# Side-chain substitutions in a minibinder against SulA

Target, the cell division inhibitor SulA from Sinobacterium: MPLFAALENQETQAGYTECITELAIKGKHCQELLLLPIISHLSSSDDSRWVTWINPPPLNRSKLKEFGLDQRPILIINTKSQAETNALLLRCLNNGRSNTVIANIEDDSALDRRQLCYAANNGNSHCLLVL

Starting binder, 73 residues: MSIKEKIEEILKEKGTFLQKIARIGIYLLSIAKYVEKPEVFYIINDDDDDDNPGLRATIRILPGNRIEIIIKN

Computed backbone of the complex, before any changes:
Amino acid sequence: MPLFAALENQETQAGYTECITELAIKGKHCQELLLLPIISHLSSSDDSRWVTWINPPPLNRSKLKEFGLDQRPILIINTKSQAETNALLLRCLNNGRSNTVIANIEDDSALDRRQLCYAANNGNSHCLLVL
Amino acid sequence: MSIKEKIEEILKEKGTFLQKIARIGIYLLSIAKYVEKPEVFYIINDDDDDDNPGLRATIRILPGNRIEIIIKN
């Protein structure tokens, strides 16, 4: 019986999926050619609030212009630790000033997805984790 | 229409291979919350005139609003 309880807990945790999107992209060509169009699509809503991007890869301004991202209120924030990233992500999601908060995450072992979903709901924001 | 059928429609559209993979990613993000079982798709770029000929893509859509895209030669 303990095994079934553990499996049910994993299935229950999937229920917070509507506020958090996780996107793993592998391949050196992919960041500019895959991620930028995806973010451009996600940021193309009528919502005039910021798109906040935490720890983006080095961004080429001509590529941002190509995908229309230079015409959006995009806030870029770089952090110095994963702990700082996790705290900033929660704050940006919760404060309601971003329509979407995007974070590049190298190590998600300390990331509390339930807490992230709660913050995203409070701020009426969407969370995109790029892994 | 199944996820596979939609992916096949996107692959028939105009554009480079990576442009089509990006559109597939956008589609999968739009339906990810409805996914209950993992699905995996293997896509080969067979257009010799493409910007990146011979690329392969493995796309996994997983429960929990998770998507993985791996591009290889």

The site combined a strand edge with a helical surface. The binder's third strand paired with target Glu22, Ala24 and Lys26 through backbone hydrogen bonds, while its second helix lay against target Leu33, Leu34, Pro37, Ile38 and His41. All structures and outcomes described here were computed, not measured. Every substitution was made in the binder, starting from the running best.

## Variant 1

With leucine 18 changed to methionine, predicted affinity improved over the starting design. From the second helix, leucine had contacted target Leu33 and Leu34. Methionine kept both and also reached target Cys30, suggesting that a longer, flexible nonpolar chain fitted this patch more fully. This variant became the running best.

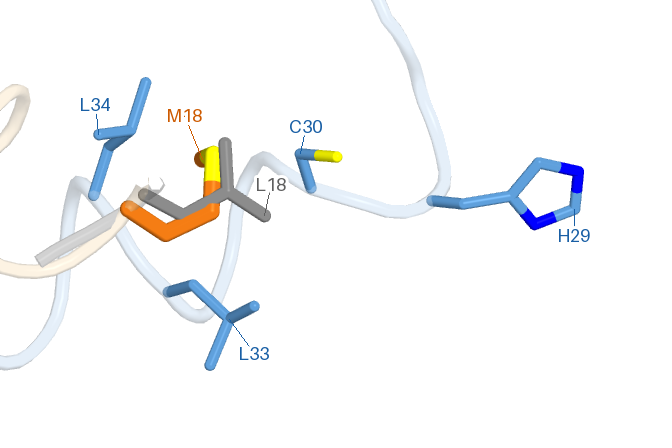
Leucine 18 to methionine beside target Cys30, Leu33 and Leu34, with the old side chain gray, the new one orange and target residues blue. Only one of the repeated predictions is pictured each time, with dashes for its possible hydrogen bonds; a bond that most other predictions lack is treated as absent in the text.

## Variant 2

Changing lysine 33 to asparagine, asparagine 65 to isoleucine and isoleucine 70 to leucine was likely to make binding far poorer. In the loop before the third strand, Asn65 had hydrogen-bonded to the backbone of target Ile20, which an isoleucine side chain cannot do. Binder Asn33 only grazed target Glu18, and binder Ile71 lost target Cys30. The missing hydrogen bond was a plausible cause, though not an isolated one.

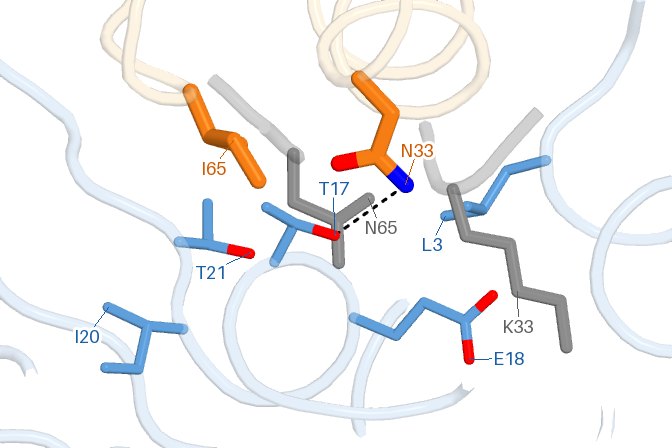
Asparagine 65 to isoleucine and lysine 33 to asparagine, with target Thr17, Glu18, Ile20 and Thr21.

## Variant 3

Alanine 22 to tyrosine, isoleucine 26 to threonine and asparagine 65 to lysine gave a much impaired binder in the prediction. No reliable binding arrangement emerged. In the running best, binder Ala22 sat against target Leu34 and Pro37, and binder Ile26 against target Ile38 and His41. Tyrosine may have crowded this helical interface, while threonine offered less nonpolar surface and lysine probably suited the loop's hydrogen bonding poorly.

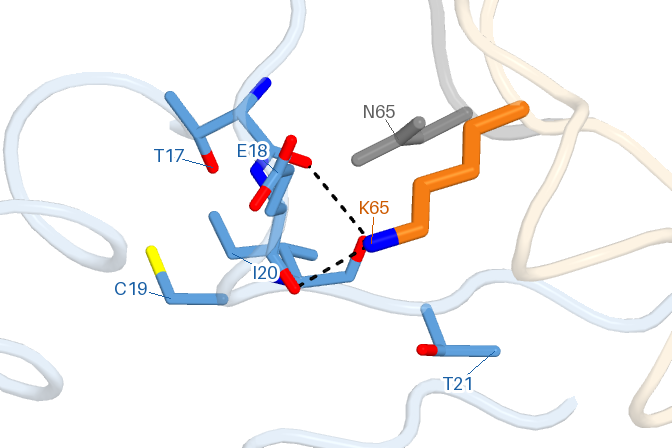
Asparagine 65 to lysine, with target Thr17, Glu18, Ile20 and Thr21.

## Variant 4

Modelled with isoleucine 26 to threonine, glutamate 68 to tyrosine and isoleucine 71 to leucine, the binder appeared far weaker. Its Thr26 lost target Ile38 and His41, and its Tyr68 could not keep glutamate's salt bridge to target Lys26. In the third strand, Leu71 held its backbone bond but left target Cys30 and Leu34. The binder shifted, and new contacts with target His29 apparently did not compensate.

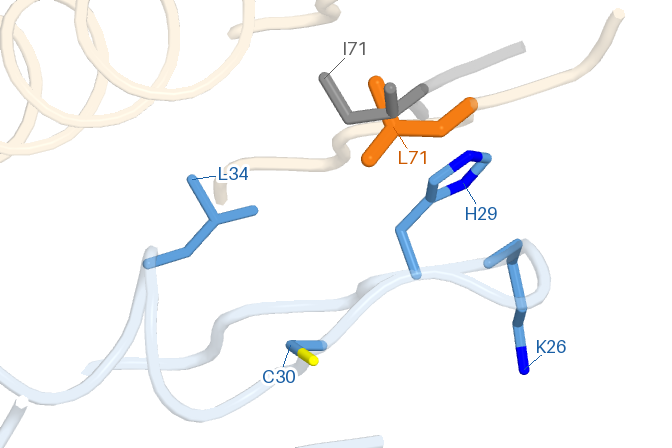
Isoleucine 71 to leucine, with target Lys26, His29, Cys30 and Leu34.

## Variant 5

Methionine 18 to valine, alanine 22 to glycine and isoleucine 69 to valine greatly weakened predicted binding. Each shortened a side chain facing target Leu34. Binder Val18 kept only target Leu33, and Gly22 scarcely met the target, although Val69 preserved its strand contacts. The binder moved, probably because its helix now filled the nonpolar surface less well.

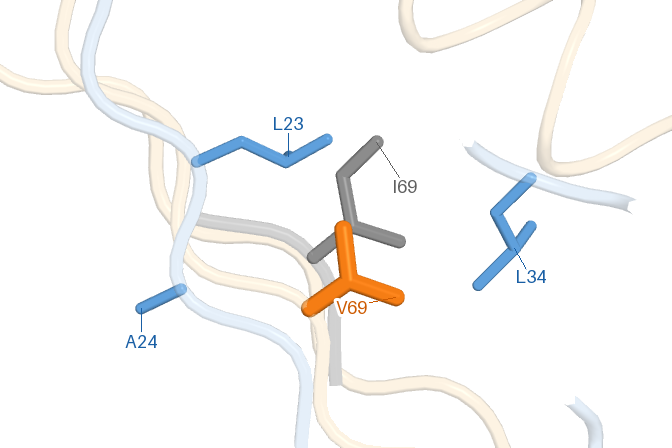
Isoleucine 69 to valine, with target Leu23, Ala24 and Leu34.

## Variant 6

After alanine 22 to aspartate, leucine 55 to phenylalanine and glutamate 68 to lysine, computed affinity fell far below the running best. The complex could not be modelled with confidence. Aspartate would bring a charge against nonpolar target Leu34 and Pro37, and lysine would replace attraction to target Lys26 with repulsion. Either could have contributed, as could extra bulk at binder position 55, which had only brushed target Cys30.

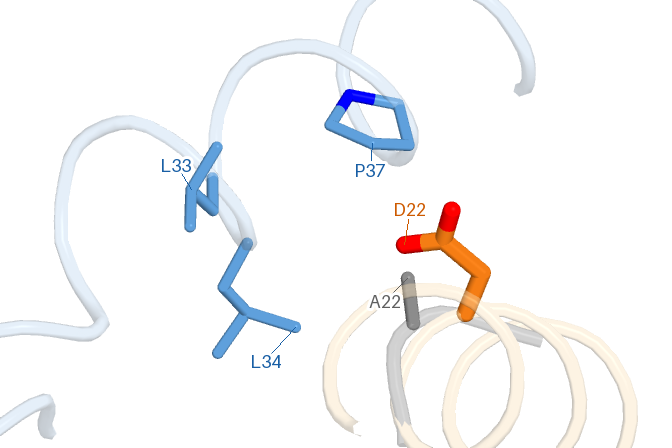
Alanine 22 to aspartate, with target Leu33, Leu34 and Pro37.

## Variant 7

With aspartate 51 changed to proline, binding was expected to be comparable. Neither residue made a lasting contact with the target, and this loop seemed to tolerate both lost charge and added rigidity. The running best was unchanged.

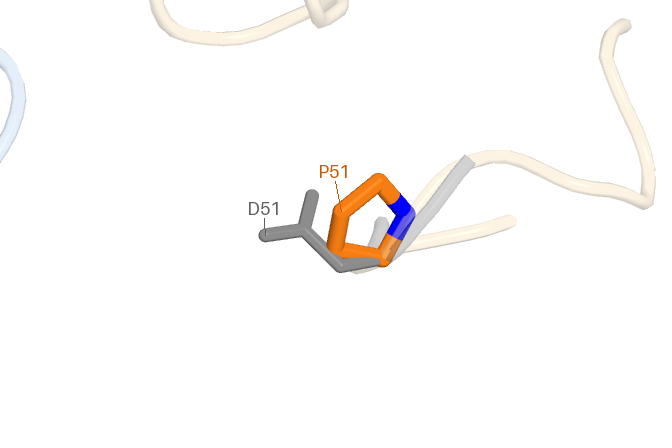
Aspartate 51 to proline, with no target residue near enough to draw.

## Variant 8

For asparagine 65 to lysine, isoleucine 69 to lysine and isoleucine 71 to tyrosine, the computed verdict was a severely impaired binder. No dependable placement was found. Both isoleucines had pointed from the pairing strand toward target Leu34, where a charged chain or a large ring would probably fit badly. The loop's hydrogen-bonding asparagine was also gone.

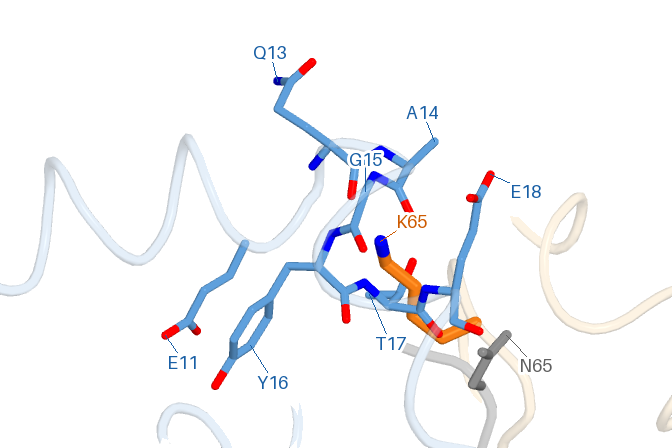
Asparagine 65 to lysine, laid onto the earlier design's pose, with target Tyr16, Thr17 and Glu18.

## Variant 9

The variant with alanine 22 to isoleucine, leucine 29 to valine and isoleucine 69 to leucine seemed a weaker binder in the model. Binder Ile22 added target Leu33, binder Val29 added target Leu42, and binder Leu69 exchanged target Leu34 for Leu23. Binder Met18, however, lost target Leu33. These mixed changes did not clearly explain the decline.

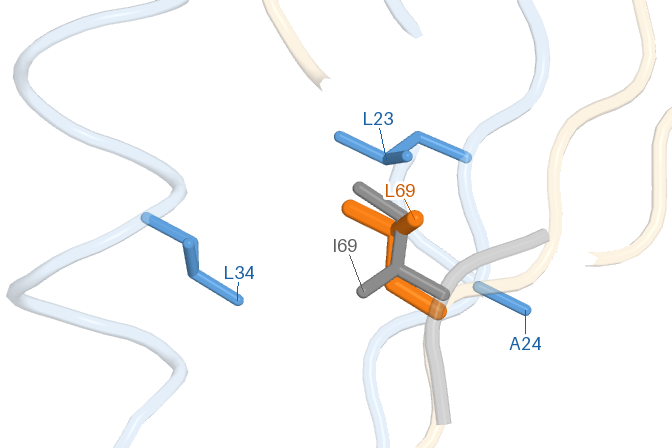
Isoleucine 69 to leucine, with target Leu23, Ala24 and Leu34.

## Variant 10

Aspartate 48 to proline, asparagine 52 to phenylalanine and isoleucine 70 to threonine strengthened predicted binding. In a binder loop, Asn52 had just skimmed target Leu33, whereas the phenylalanine ring rested against target His29 and Leu33. Binder Pro48 made no steady contact, and binder Thr70 loosened its contact with target Lys26. The binder also shifted, bringing its first helix against target Leu3 and Ala5. The ring's nonpolar surface offered a likely explanation, but was not tested alone. All three substitutions entered the running best.

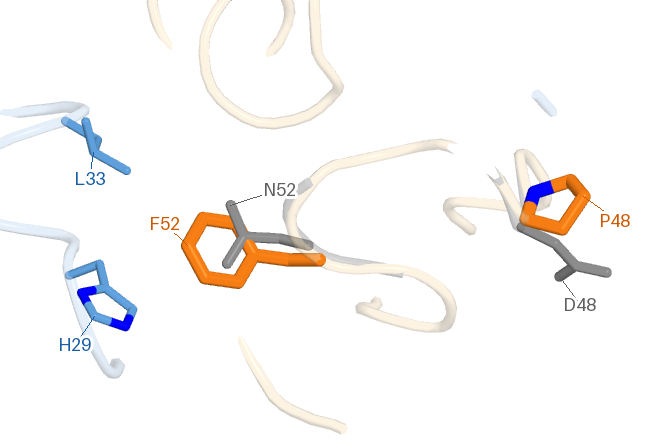
Asparagine 52 to phenylalanine and aspartate 48 to proline, with target His29 and Leu33 and the old binder laid onto the new pose.

## Variant 11

With isoleucine 71 changed to tryptophan, modelled affinity diminished against the running best. The backbone bond to target Lys26 survived, but the side chain left target Cys30 and Leu34 for Gly27. The binder moved, and its first helix lost target Leu3 and Ala5. The ring apparently could not occupy the space that isoleucine had filled.

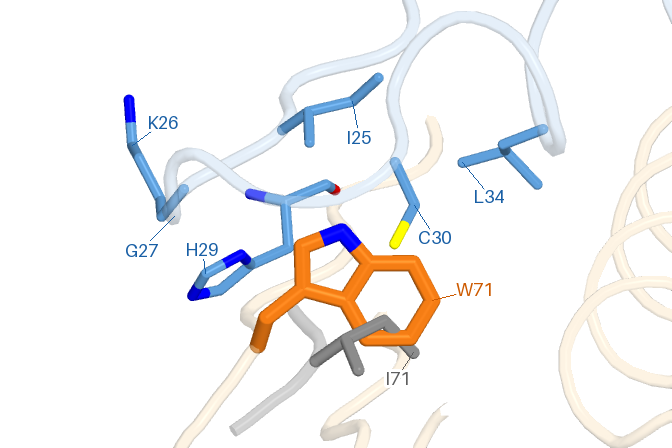
Isoleucine 71 to tryptophan, with target Lys26, Gly27, Cys30 and Leu34.

## Variant 12

Changing isoleucine 7 to leucine, methionine 18 to glutamine and phenylalanine 52 to serine made far poorer binding likely. Binder Gln18, similar to methionine in length but polar, touched target Cys30 and Leu33 but lost Leu34. Binder Ser52 gave up target His29 and Leu33, and binder Leu7 hardly reached target Leu3. The combined loss of nonpolar contact probably explained the result.

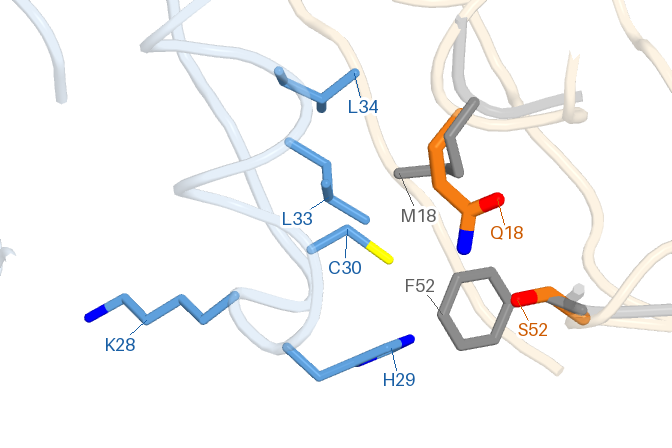
Methionine 18 to glutamine and phenylalanine 52 to serine, with target His29, Cys30, Leu33 and Leu34.

## Variant 13

Isoleucine 26 to tyrosine, lysine 33 to arginine and asparagine 45 to aspartate yielded an impaired binder by computation. Binder Tyr26 kept target His41 but traded Ile38 for Leu42, binder Arg33 reached target Glu18, and binder Asp45 lost a faint contact with target Met1. The binder shifted and its first helix released target Leu3 and Ala5, perhaps outweighing the gains.

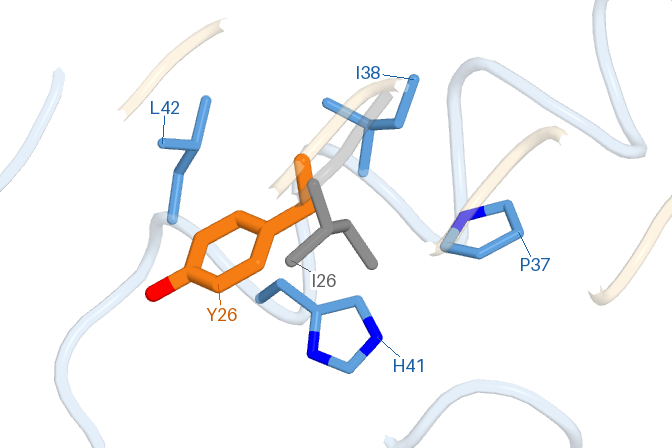
Isoleucine 26 to tyrosine, with target Pro37, Ile38, His41 and Leu42.

## Variant 14

Modelled with glutamate 8 to valine, lysine 33 to arginine and asparagine 45 to threonine, the binder looked weaker. Its Arg33 formed a salt bridge with target Glu18, but its Val8 lost target Leu3 and its Thr45 made no steady contact. Again the binder shifted and the first helix disengaged. A new charge pair thus did not ensure a better design.

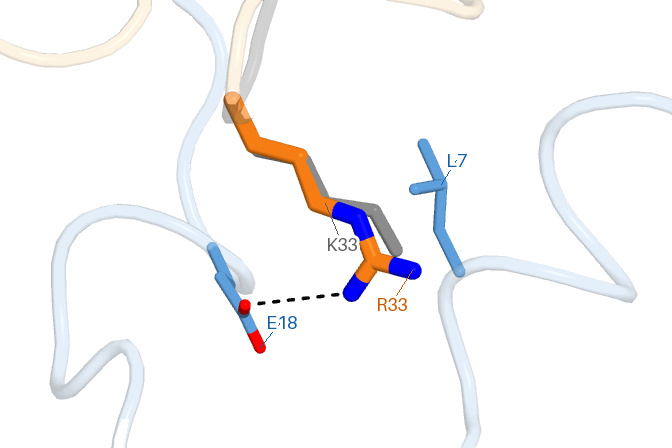
Lysine 33 to arginine, with target Leu7 and Glu18 and the old binder laid onto the new pose.

## Variant 15

Serine 2 to threonine, isoleucine 31 to valine and isoleucine 61 to valine strengthened predicted binding. These positions, in the opening loop, second helix and second strand, had no steady target contact before or after. Elsewhere, binder Lys4 lost target Leu3 and binder Val40 lost side-chain contact with target Ala6. The contacts did not explain the gain, which may have arisen within the binder's own fold. This variant became the running best.

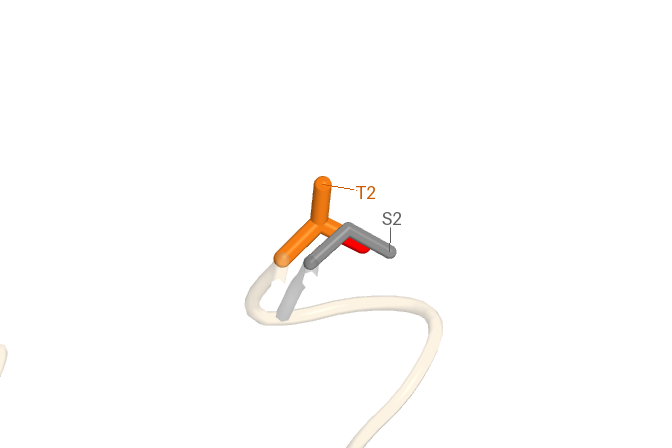
Serine 2 to threonine, with no target residue within drawing range.

## Variant 16

With isoleucine 21 changed to methionine, predicted affinity stayed about level with the running best. This second-helix position loosened its contact with target Leu34, while binder Ile69 gained one with the same residue, perhaps in compensation. The substitution was not carried forward.

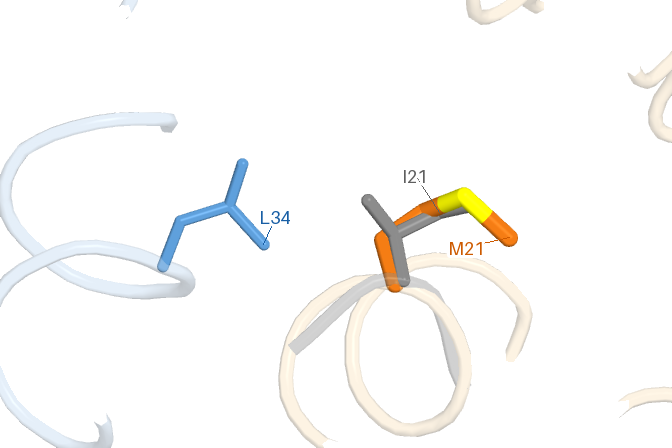
Isoleucine 21 to methionine, beside target Leu34.

## Variant 17

Changing isoleucine 71 to histidine was expected to make binding much poorer. Histidine kept the backbone bond to target Lys26 and the contact with Cys30, but lost target Leu34, and the binder shifted. As with tryptophan, strand pairing alone was not enough, and a flat ring seemed a poor replacement for a branched aliphatic chain.

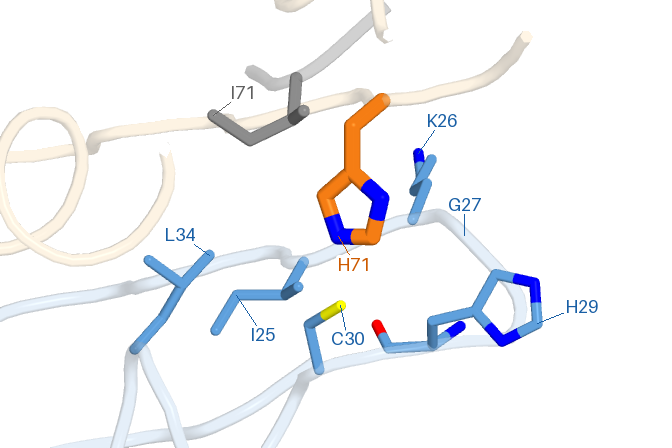
Isoleucine 71 to histidine, with target Lys26, Cys30 and Leu34.

## Variant 18

Proline 38 to arginine, glutamate 68 to arginine and isoleucine 71 to serine produced a greatly impaired binder in the model. Binder Ser71 reached neither target Cys30 nor Leu34, and binder Arg38 lost proline's loop contact with target Glu8. Binder Arg68 still touched target Ala24. The small, polar serine was a likely contributor, given the single substitutions at position 71.

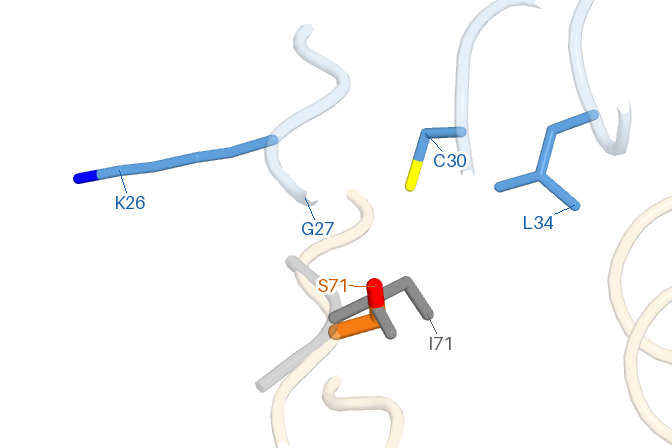
Isoleucine 71 to serine, with target Lys26, Cys30 and Leu34.

## Variant 19

With alanine 22 to glycine, phenylalanine 41 to alanine and asparagine 65 to aspartate, the modelled binder appeared far weaker. Its Asp65 lost the hydrogen bonds to target Ile20, Thr21 and Glu22 and lay near the like charge of target Glu18. In its first strand, Ala41 lost target Leu3 and Ala5, while Gly22 only brushed the target helix. The binder shifted, and any of these losses could have contributed.

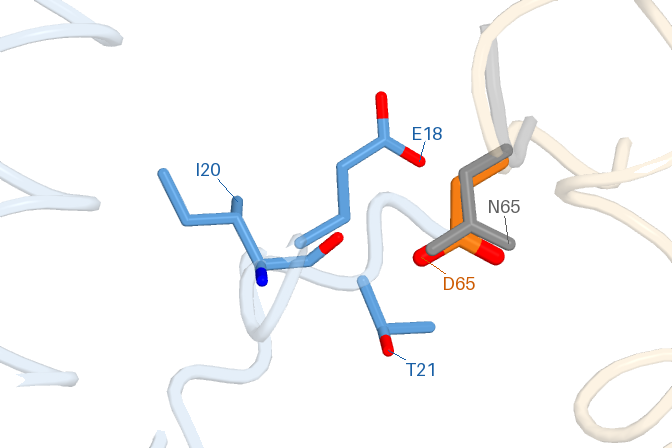
Asparagine 65 to aspartate, with target Glu18, Ile20 and Thr21 and the old binder laid onto the new pose.

## The best design

Variant 15 was the best overall: MTIKEKIEEILKEKGTFMQKIARIGIYLLSVAKYVEKPEVFYIINDDPDDDFPGLRATIRVLPGNRIEITIKN

It carried Thr2, Met18, Val31, Pro48, Phe52, Val61 and Thr70. Its predicted binding was far better than that of the starting design, and its interface was modelled with confidence.

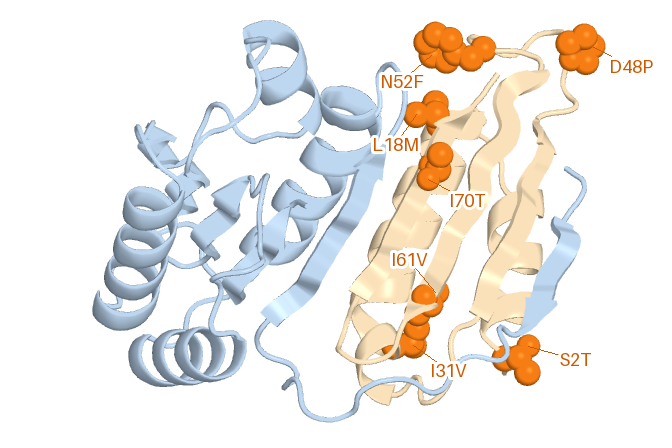
The final complex, with the target pale blue, the binder pale orange and side chains that differ from the start as orange spheres.

## What the predictions favored

The predictions favored backbone pairing along two stretches of the target. Binder Ile67, Ile69 and Ile71 paired with target Glu22, Ala24 and Lys26, and binder Val40, Tyr42 and Ile44 with target Ala6, Phe4 and Pro2. Binder Phe41 and the first helix covered target Leu3 and Ala5, while binder Arg60 formed a salt bridge with target Glu8.

The target's helical surface called for well-fitted nonpolar side chains. Single substitutions gave the firmest evidence, favoring methionine at binder position 18 and isoleucine at 71, with either accepted at 21. Combined substitutions suggested keeping a small alanine at 22, isoleucine at 26 and 69, phenylalanine at 52, and a neutral, hydrogen-bonding asparagine at 65.

Rings at binder position 71 were disfavored. So, less certainly, were polar or charged groups facing target Leu34, shortened side chains along the second helix, a negative charge near target Glu18 and a positive one near target Lys26.